Mutations in an antibody against the molybdopterin synthase sulfur carrier subunit

The target is the molybdopterin synthase sulfur carrier subunit, whose residues carry no prefix: MDDLGSDIKAVKIKLLFFGSLAESMGEREIEVVLSKGTTISQLLDRFQLSDIVNNGVKVAINGEIIQNHGEIIADSSEVAFLPPFSGG

The starting antibody Fv, with heavy (H:) and light (L:) chains each numbered sequentially: VH: EVQLVQSGAEVKKPGSSVKVSCKASGGTFSKYAISWVRQAPGQGLEWMGVIDPTFVAPNYAQKFQGRVTITADESTSTAYMELSSLRSEDTAVYYCARYAVSRTVKDREVYWGQGTLVTVSS VL: NFMLTQPHSVSESPGKTVTISCTRSSGSIGYNKVQWYQQRPGSAPTTVIYDNSKRASGVPDRFSGSIDSSSNSASLTISGLKTEDEADYYCQSDLLLRNRLVFGGGTKLTVL

In silico complex, binder last:
Amino acid sequence: MDDLGSDIKAVKIKLLFFGSLAESMGEREIEVVLSKGTTISQLLDRFQLSDIVNNGVKVAINGEIIQNHGEIIADSSEVAFLPPFSGG
Amino acid sequence: EVQLVQSGAEVKKPGSSVKVSCKASGGTFSKYAISWVRQAPGQGLEWMGVIDPTFVAPNYAQKFQGRVTITADESTSTAYMELSSLRSEDTAVYYCARYAVSRTVKDREVYWGQGTLVTVSS
Amino acid sequence: NFMLTQPHSVSESPGKTVTISCTRSSGSIGYNKVQWYQQRPGSAPTTVIYDNSKRASGVPDRFSGSIDSSSNSASLTISGLKTEDEADYYCQSDLLLRNRLVFGGGTKLTVL
Repeated sequence: MDDLGSDIKAVKIKLLFFGSLAESMGEREIEVVLSKGTTISQLLDRFQLSDIVNNGVKVAINGEIIQNHGEIIADSSEVAFLPPFSGG
Repeated sequence: EVQLVQSGAEVKKPGSSVKVSCKASGGTFSKYAISWVRQAPGQGLEWMGVIDPTFVAPNYAQKFQGRVTITADESTSTAYMELSSLRSEDTAVYYCARYAVSRTVKDREVYWGQGTLVTVSS
Repeated sequence: NFMLTQPHSVSESPGKTVTISCTRSSGSIGYNKVQWYQQRPGSAPTTVIYDNSKRASGVPDRFSGSIDSSSNSASLTISGLKTEDEADYYCQSDLLLRNRLVFGGGTKLTVL
């Protein structure tokens, strides 16, 4: 599988887990190498994160909260999982 | 209805390689992860590696890194595991297991091949 | 990475109930789905429980699986124990973030 303008078939991304989510998953940060063309929705499904996102965990790409989960994840992206407010 | 059929038992000399096949009969590998797991005599299950269509490359247990190669041929619904530089402690039954990692796949049951005995002896 | 710890062996009499534990060393047991496999001598493993508590096709309802977040463990419970239940039992969970499987060490069930 090729992309436009290169033969790169993979993307390397960083997953970041904040707050109590890091504890429950056992990881704060992990790098993964995925097939090119992977969407946010596919990432959530593969790592079984769809339910927690549906229940209020926000997805941010490179610091920006993303609503469109059909978007393809670019190489070198940082994908952060942000639990909802607790307390105030 | 889904059956994983593995290639037959092999007797190998130390230093050689073995390639075990795992064919899905009545099913497919295209939406599933395929792991290879071995079991030495009297021992537990030892994960060797996985091929998963979400990832560009197979992932291997550190113990086998550099000696194991896992591939799949989707056109024949067959996965392969090749283990090189065999030693006597590689004597084991080698299993393939097919499973879903996606919640959208309805059949999430794990299916096992029947196992392939590989004996490594002089 | 995490480990799954099972008792090495358990035994119980026919007709009774046995529970086999599977304790996760780090991270929540509830984050990853737990499978349970039965293996009789000389045979391949077969699935008895998948997705924490779902029975595989053909598995009797006297087999059940559960999760306990307070002890960070999964359990396989076999009620109405029969001699044919004598086997090795393995729990297994995915380390999804690292793209690998994690197996417990296995439990030999003896039916006296």

All structures and binding changes here are computer predictions, not laboratory measurements.

What happens when L:N99R replaces an asparagine that hydrogen-bonds to target Arg46? Computed binding goes down sharply, and the starting design remains the running best. The mutant cannot be placed reliably on the target. A likely reason is that a long, positive side chain makes a poor partner for another arginine.

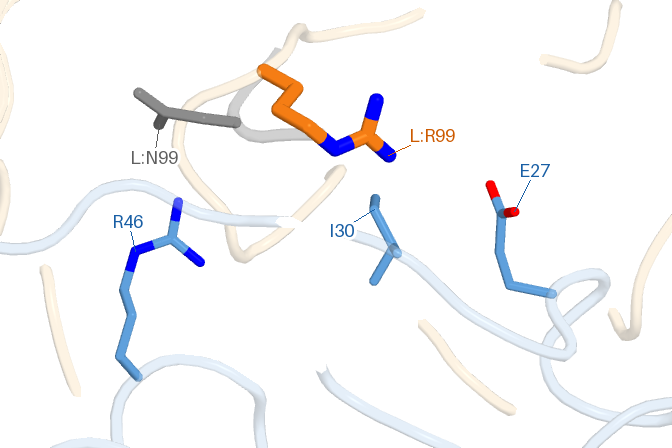
L:N99R is overlaid on the earlier pose, with the old side chain gray, the new one orange, and target Glu27, Ile30 and Arg46 blue. The close-ups each come from a single predicted structure, whose polar contacts are dashed; some don't hold up in repeat predictions, and the text doesn't count them.

How do H:S102K, H:T104S and L:Y31V fare together? H:Ser102 hydrogen-bonds to target Asp45, which H:Thr104 only grazes, while L:Tyr31 lies against Met25 and Leu49 and bonds to the Phe47 backbone. The mutant outperforms in silico and becomes the running best. H:Lys102 rests on Asp45, H:Ser104 hydrogen-bonds to it through side chain and backbone, and L:Val31 covers Ser24 and Met25. New backbone bonds also join H:Val101 to Gln48 and H:Arg103 to Asp45. The richer network around this helical aspartate may explain the gain, though no mutation can be credited alone.

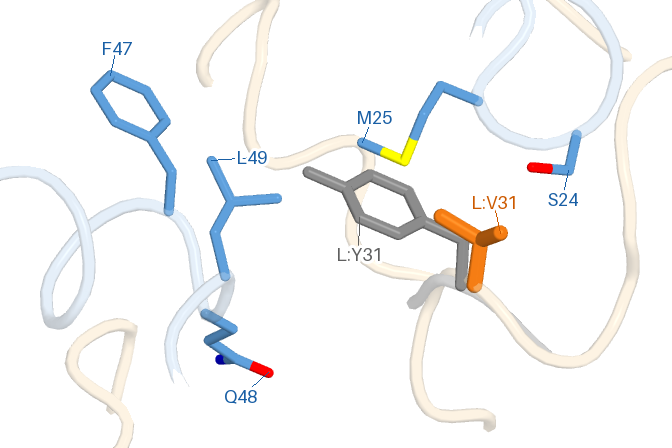
L:Y31V is shown with target Ser24, Met25, Phe47, Gln48 and Leu49.

L:Lys33, in CDR-L1, scarcely reaches target Gln48, so what does L:K33P do? It is predicted to be helpful and is carried forward. L:Pro33 sits against Gln48, although H:Arg103 loses a salt bridge to Asp51. The compact ring probably offers a snug surface while stiffening the loop.

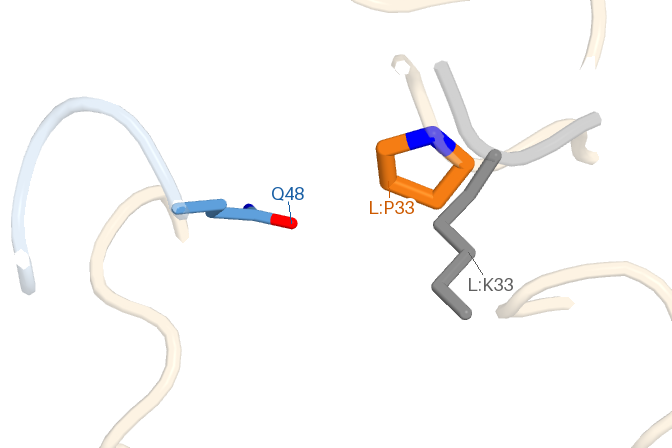
L:K33P is shown beside target Gln48.

What comes of combining L:G27N, L:P33D and L:L97Q? L:Gly27 skims target Glu23, Ser24 and Gly26, L:Pro33 meets Gln48, and L:Leu97 nestles among Phe17, Met25, Glu27, Ile30 and Phe47. The mutant badly underperforms the running best in silico. The pose shifts, leaving L:Asn27 grazing Glu23 and L:Asp33 without a steady partner. L:Gln97 keeps Phe47 and bonds to Arg46 and Gln48 but leaves the rest of its patch. Despite some new contacts elsewhere, H:Arg103 and H:Ser104 lose their backbone bonds to Asp45. Replacing nonpolar packing with polar groups may unseat the antibody.

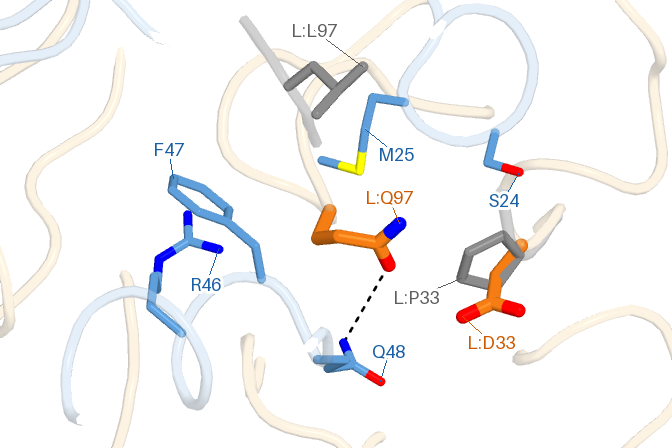
L:L97Q and L:P33D appear near target Met25, Arg46, Phe47 and Gln48, with the old binder overlaid on the new pose.

What is the effect of L:S28F, where serine touches target Ser24 and bonds to it backbone to backbone? Computed binding goes down. L:Phe28 makes the same contacts, so they do not explain the drop.

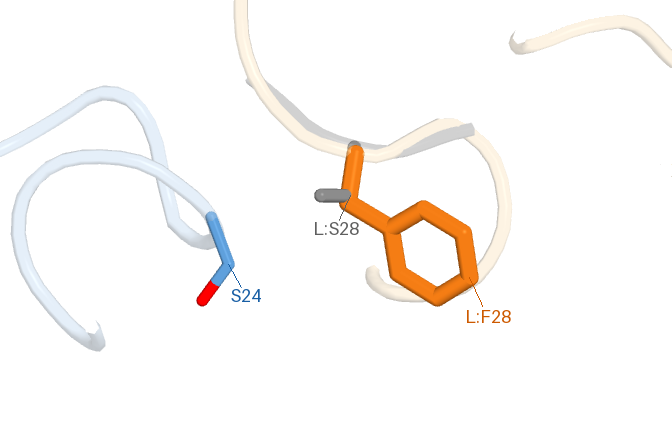
L:S28F is shown beside target Ser24.

How does the design respond to H:K102N, H:R103K and L:N99T? H:Lys102 rests on target Asp45, H:Arg103 has backbone bonds to Asp45 and touches Gln48, and L:Asn99 bonds to Arg46. The set is predicted to be very harmful. No trustworthy pose emerges, so new contacts are unknown. Given the L:N99R result, losing the asparagine is a plausible cause, but the heavy-chain mutations may contribute.

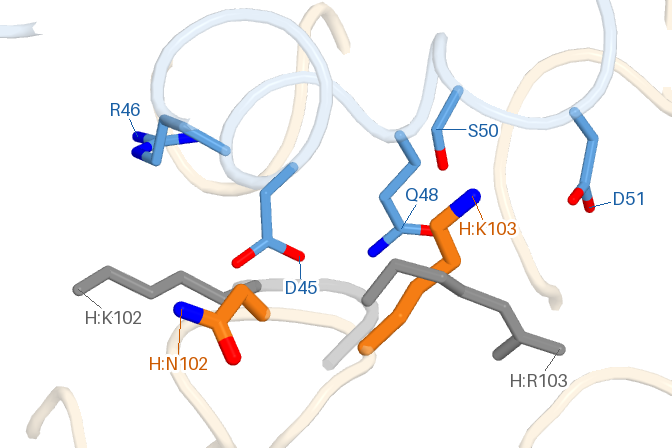
H:R103K and H:K102N are overlaid on the earlier pose near target Asp45, Arg46, Gln48 and Asp51.

L:Arg98 forms a salt bridge with target Glu27 and leans on Ile30, so what follows from L:R98W? Computed binding goes down steeply. The antibody has no dependable placement, perhaps because tryptophan, for all its packing surface, cannot replace the charge pairing.

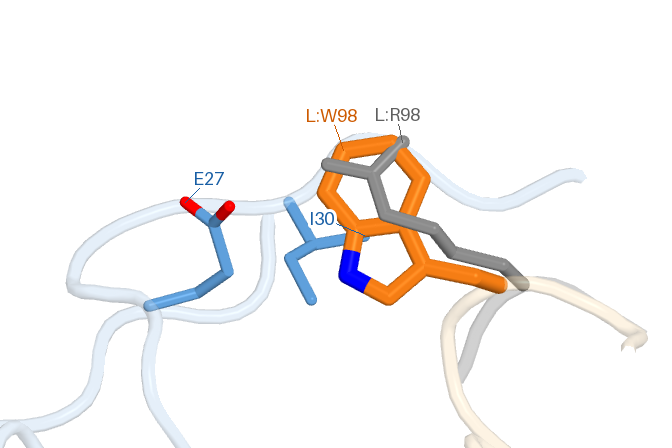
L:R98W is overlaid on the earlier pose beside target Glu27 and Ile30.

What does H:V56Q do to a CDR-H2 valine resting on Ala10 in a target strand? The mutant underperforms in silico. H:Gln56 finds no lasting contact, while L:Pro33 parts from Gln48 and L:Leu97 from Ile30. A short nonpolar side chain seems a better match for alanine's methyl group than a flexible amide.

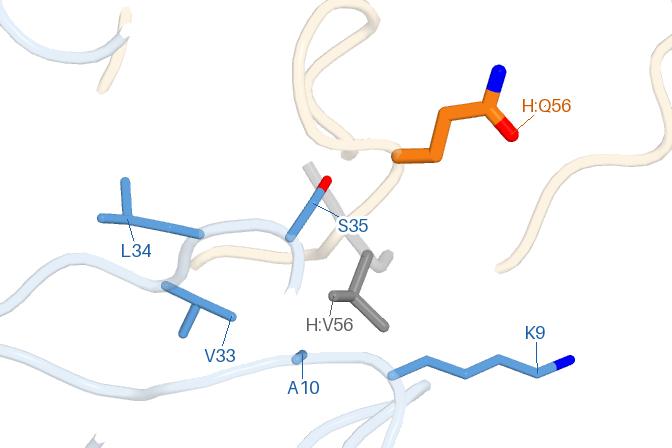
H:V56Q is shown with target Lys9, Ala10, Val33, Leu34 and Ser35.

What if CDR-L1 takes L:G27Y, L:V31L and L:P33T? The glycine brushes target Glu23, Ser24 and Gly26, the valine covers Ser24 and Met25, and the proline meets Gln48. The combination is predicted to be harmful. L:Tyr27 now lies on Met25 and Gly26 and L:Leu31 keeps the valine's partners, but L:Thr33 hardly reaches Gln48. H:Arg103 trades its backbone-to-backbone bond with Asp45 for a bond to Gln48, and L:Leu97 loses Ile30. These losses may outweigh the added packing.

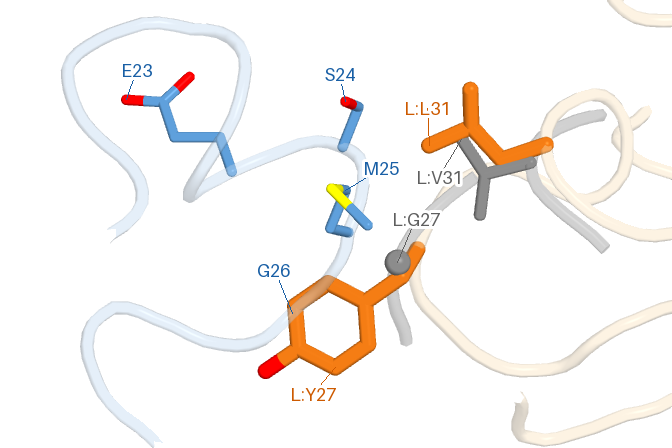
L:V31L and L:G27Y are shown with target Glu23, Ser24, Met25 and Gly26.

How does L:L97S fare, given that the leucine contacts target Phe17, Met25, Glu27, Ile30 and Phe47? It is predicted to be harmless, and the running best stays unchanged. L:Ser97 still touches Phe17 and Met25, and adds hydrogen bonds to the Met25 backbone and to Arg46. Elsewhere, L:Ser28 moves from Ser24 to Glu23, and H:Val56 swaps Ala10 packing for a backbone bond to Val33. New hydrogen bonds apparently offset the lost nonpolar surface.

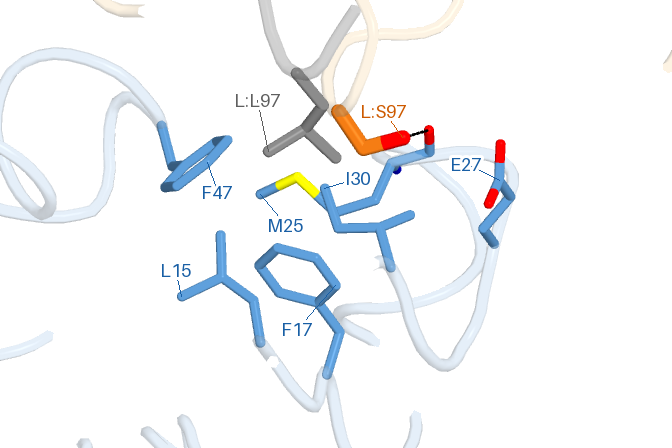
L:L97S is shown with target Leu15, Phe17, Met25, Glu27, Ile30 and Phe47.

H:Ser104 holds target Asp45 through side chain and backbone, so what happens with H:S104N? Computed binding goes down. H:Asn104 keeps only the backbone bond, and packing is lost between H:Arg103 and Gln48 and between L:Leu97 and Ile30. The short hydroxyl probably meets the carboxylate at a geometry the amide cannot match.

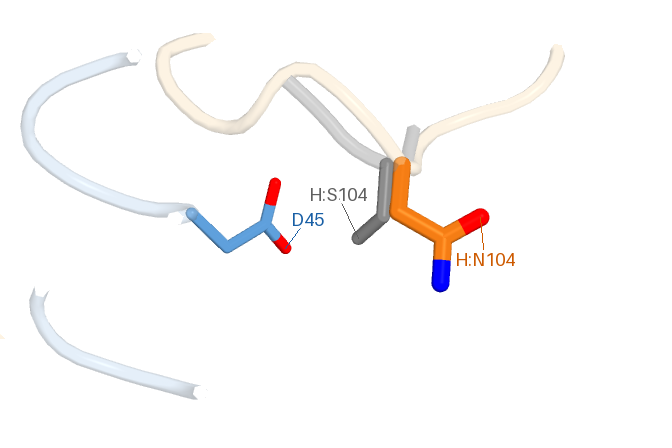
H:S104N is shown beside target Asp45.

What about L:L95N, at a CDR-L3 leucine with no stable target contact? The mutant outperforms in silico and becomes the running best. L:Asn95 has no stable contact either, so the interface contacts do not explain the gain. An effect on loop shape is one possibility.

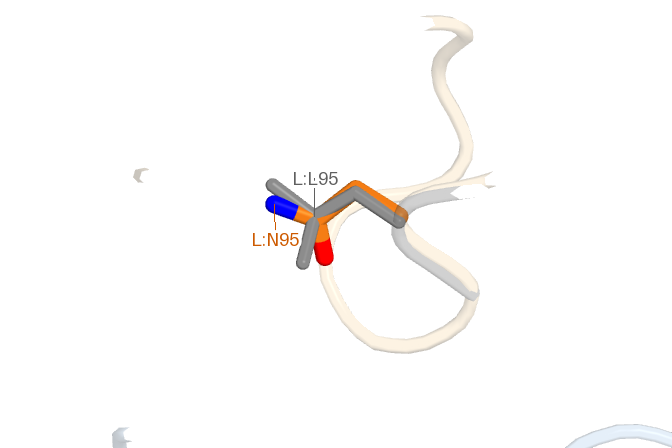
L:L95N is shown with no target residue near enough to draw.

What results when L:P33L replaces the proline lying against target Gln48? The mutation is predicted to be harmful. L:Leu33 only grazes Gln48, and H:Arg103 regains its Asp51 salt bridge while losing its backbone bonds to Asp45. Since leucine is also nonpolar, proline's advantage probably lies in its shape and rigidity.

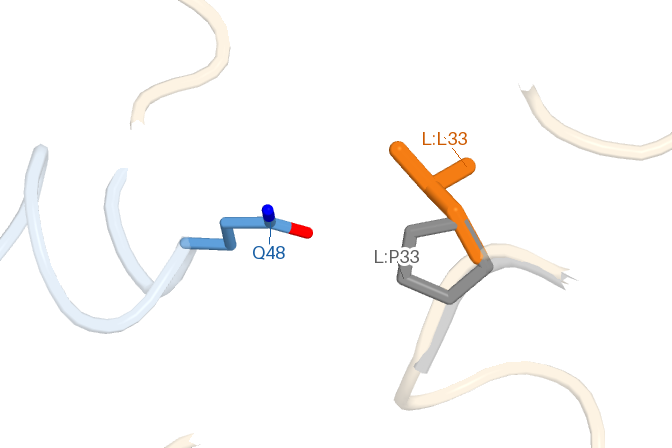
L:P33L is shown beside target Gln48.

How do H:R103K, H:S104T and L:R98S work together? H:Arg103 and H:Ser104 bond to target Asp45, the former also touching Gln48, while L:Arg98 pairs with Glu27 and rests on Ile30. The mutant underperforms by a wide margin in silico. H:Lys103 keeps Gln48 but leaves Asp45 for a salt bridge with Asp51, H:Thr104 holds Asp45 without the backbone bond, and L:Ser98 merely brushes Ile30. Losing the Glu27 pairing is a likely contributor, as with L:R98W, alongside the thinner Asp45 network.

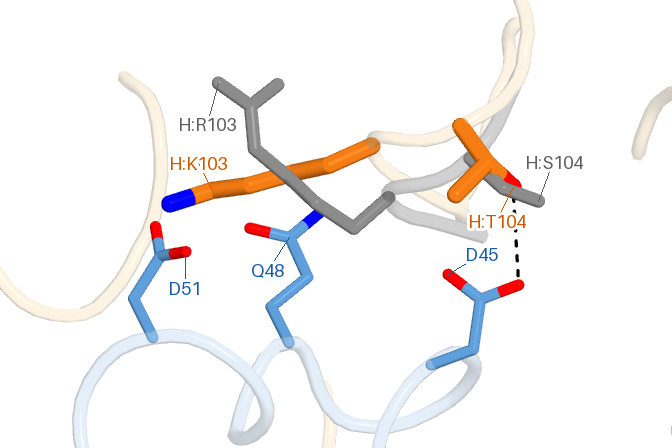
H:R103K and H:S104T are shown with target Asp45, Gln48 and Asp51.

What does L:G27M do where glycine lightly skims target Glu23 through Gly26? Computed binding goes down. L:Met27 gains packing against Met25 and Gly26, so contacts alone do not account for this. The loop may need glycine's backbone freedom, which would also fit the mutants carrying asparagine or tyrosine here.

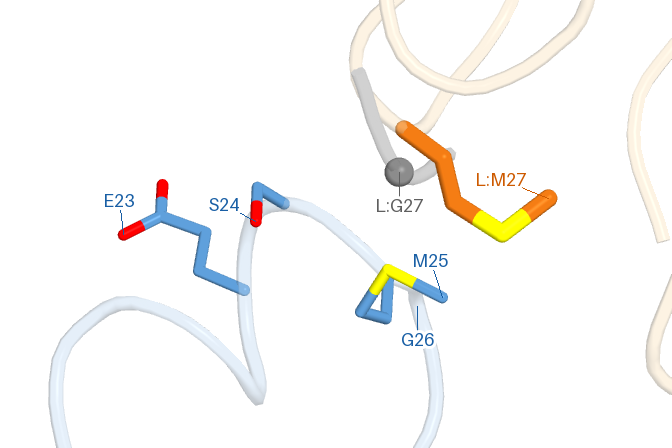
L:G27M is shown with target Glu23, Ser24, Met25 and Gly26.

What is the result of H:F55Y, H:K102H and L:L97Y? H:Phe55 lies on target Arg46, H:Lys102 on Asp45, and L:Leu97 on Phe17, Met25, Glu27, Ile30 and Phe47. Together they are predicted to be strongly harmful. H:Tyr55 leaves Arg46 for Leu34 and Phe47, and H:His102 touches Asp45 and Arg46. L:Tyr97 drops Glu27 but adds Leu49 and a bond to the Phe47 backbone. These ample contacts give no clear explanation, and no mutation can be singled out.

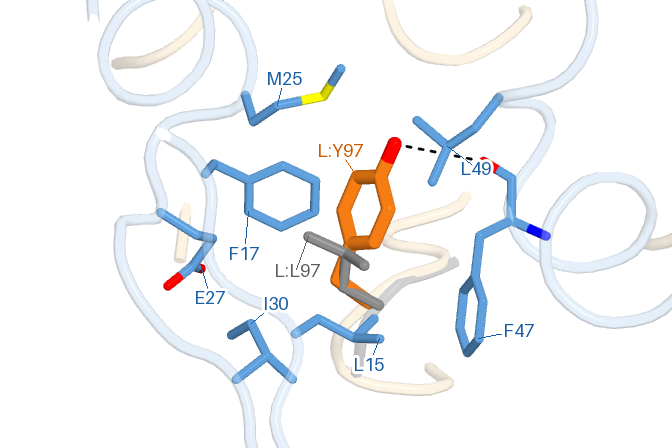
L:L97Y is shown with target Phe17, Met25, Glu27, Ile30, Phe47 and Leu49.

How does a mutant with H:T54S, H:V101W and H:R108Q compare? H:Thr54 grazes target Ser35, H:Arg108 grazes Gln48, and H:Val101 rests on Arg46 with a backbone bond to Gln48. It underperforms the running best in silico. H:Ser54 and H:Trp101 preserve the old contacts, H:Gln108 has no steady partner, and H:Arg103 loses its backbone-to-backbone bond with Asp45. The combined changes may nudge CDR-H3 out of position.

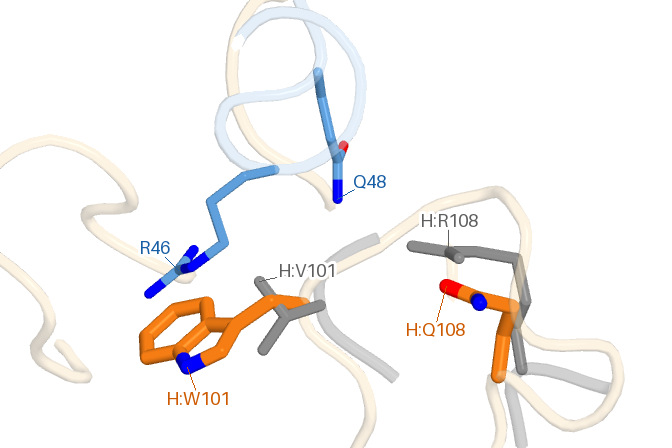
H:V101W and H:R108Q are shown with target Arg46 and Gln48.

What does L:S28N do to the serine that touches target Ser24 and shares a backbone bond with it? Computed binding is about level, and the running best is retained. L:Asn28 keeps the same contacts. Taken with L:S28F, this suggests that the site accepts small polar side chains more readily than a bulky ring.

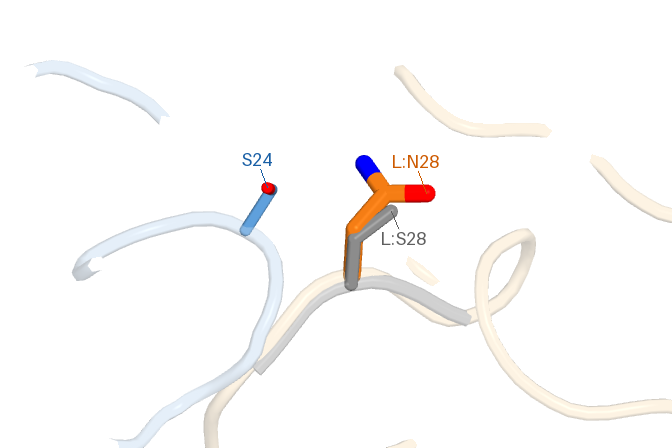
L:S28N is shown beside target Ser24.

The overall best design carries H:S102K, H:T104S, L:Y31V, L:K33P and L:L95N, has a confidently predicted interface, and far outperforms the start in silico: VH: EVQLVQSGAEVKKPGSSVKVSCKASGGTFSKYAISWVRQAPGQGLEWMGVIDPTFVAPNYAQKFQGRVTITADESTSTAYMELSSLRSEDTAVYYCARYAVKRSVKDREVYWGQGTLVTVSS VL: NFMLTQPHSVSESPGKTVTISCTRSSGSIGVNPVQWYQQRPGSAPTTVIYDNSKRASGVPDRFSGSIDSSSNSASLTISGLKTEDEADYYCQSDNLLRNRLVFGGGTKLTVL

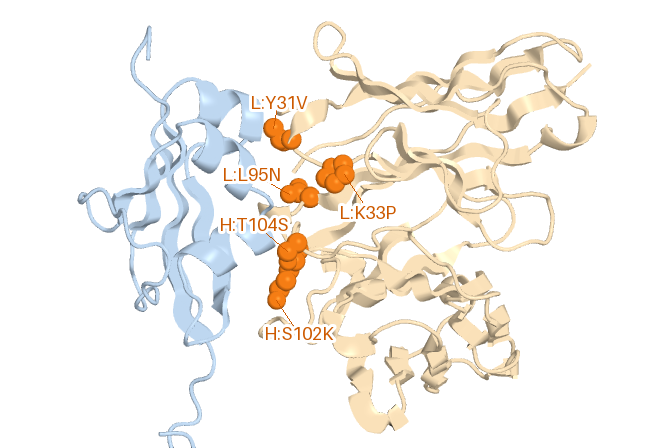
The whole complex shows the target in pale blue and the binder in pale orange, with side chains that differ from the start as orange spheres.

The predictions favor a binder that grips the target from Asp45 to Gln48. Asp45 is best served by the backbone of H:Arg103 and a small hydroxyl at H:Ser104, with H:Lys102 alongside. Arg46 takes a negative charge from H:Asp52, a neutral hydrogen-bonding partner from L:Asn99, and nonpolar packing from H:Phe55 and H:Val101. L:Leu96 covers Phe47 and Gln48, and rigid L:Pro33 supports Gln48. The roles of H:Asp52 and L:Leu96 rest on modelled contacts alone.

Around that core, the predictions favor positive L:Arg98 opposite Glu27, compact nonpolar residues at H:Val56 and L:Val31, flexible L:Gly27, a small polar residue such as L:Ser28, and asparagine over leucine at L:Asn95. The patch around Phe17 and Met25 accepts either L:Leu97 or a hydrogen-bonding serine. The predictions argue against replacing L:Arg98 or L:Asn99, adding bulk to CDR-L1, or trading the backbone bonds to Asp45 for a salt bridge to Asp51.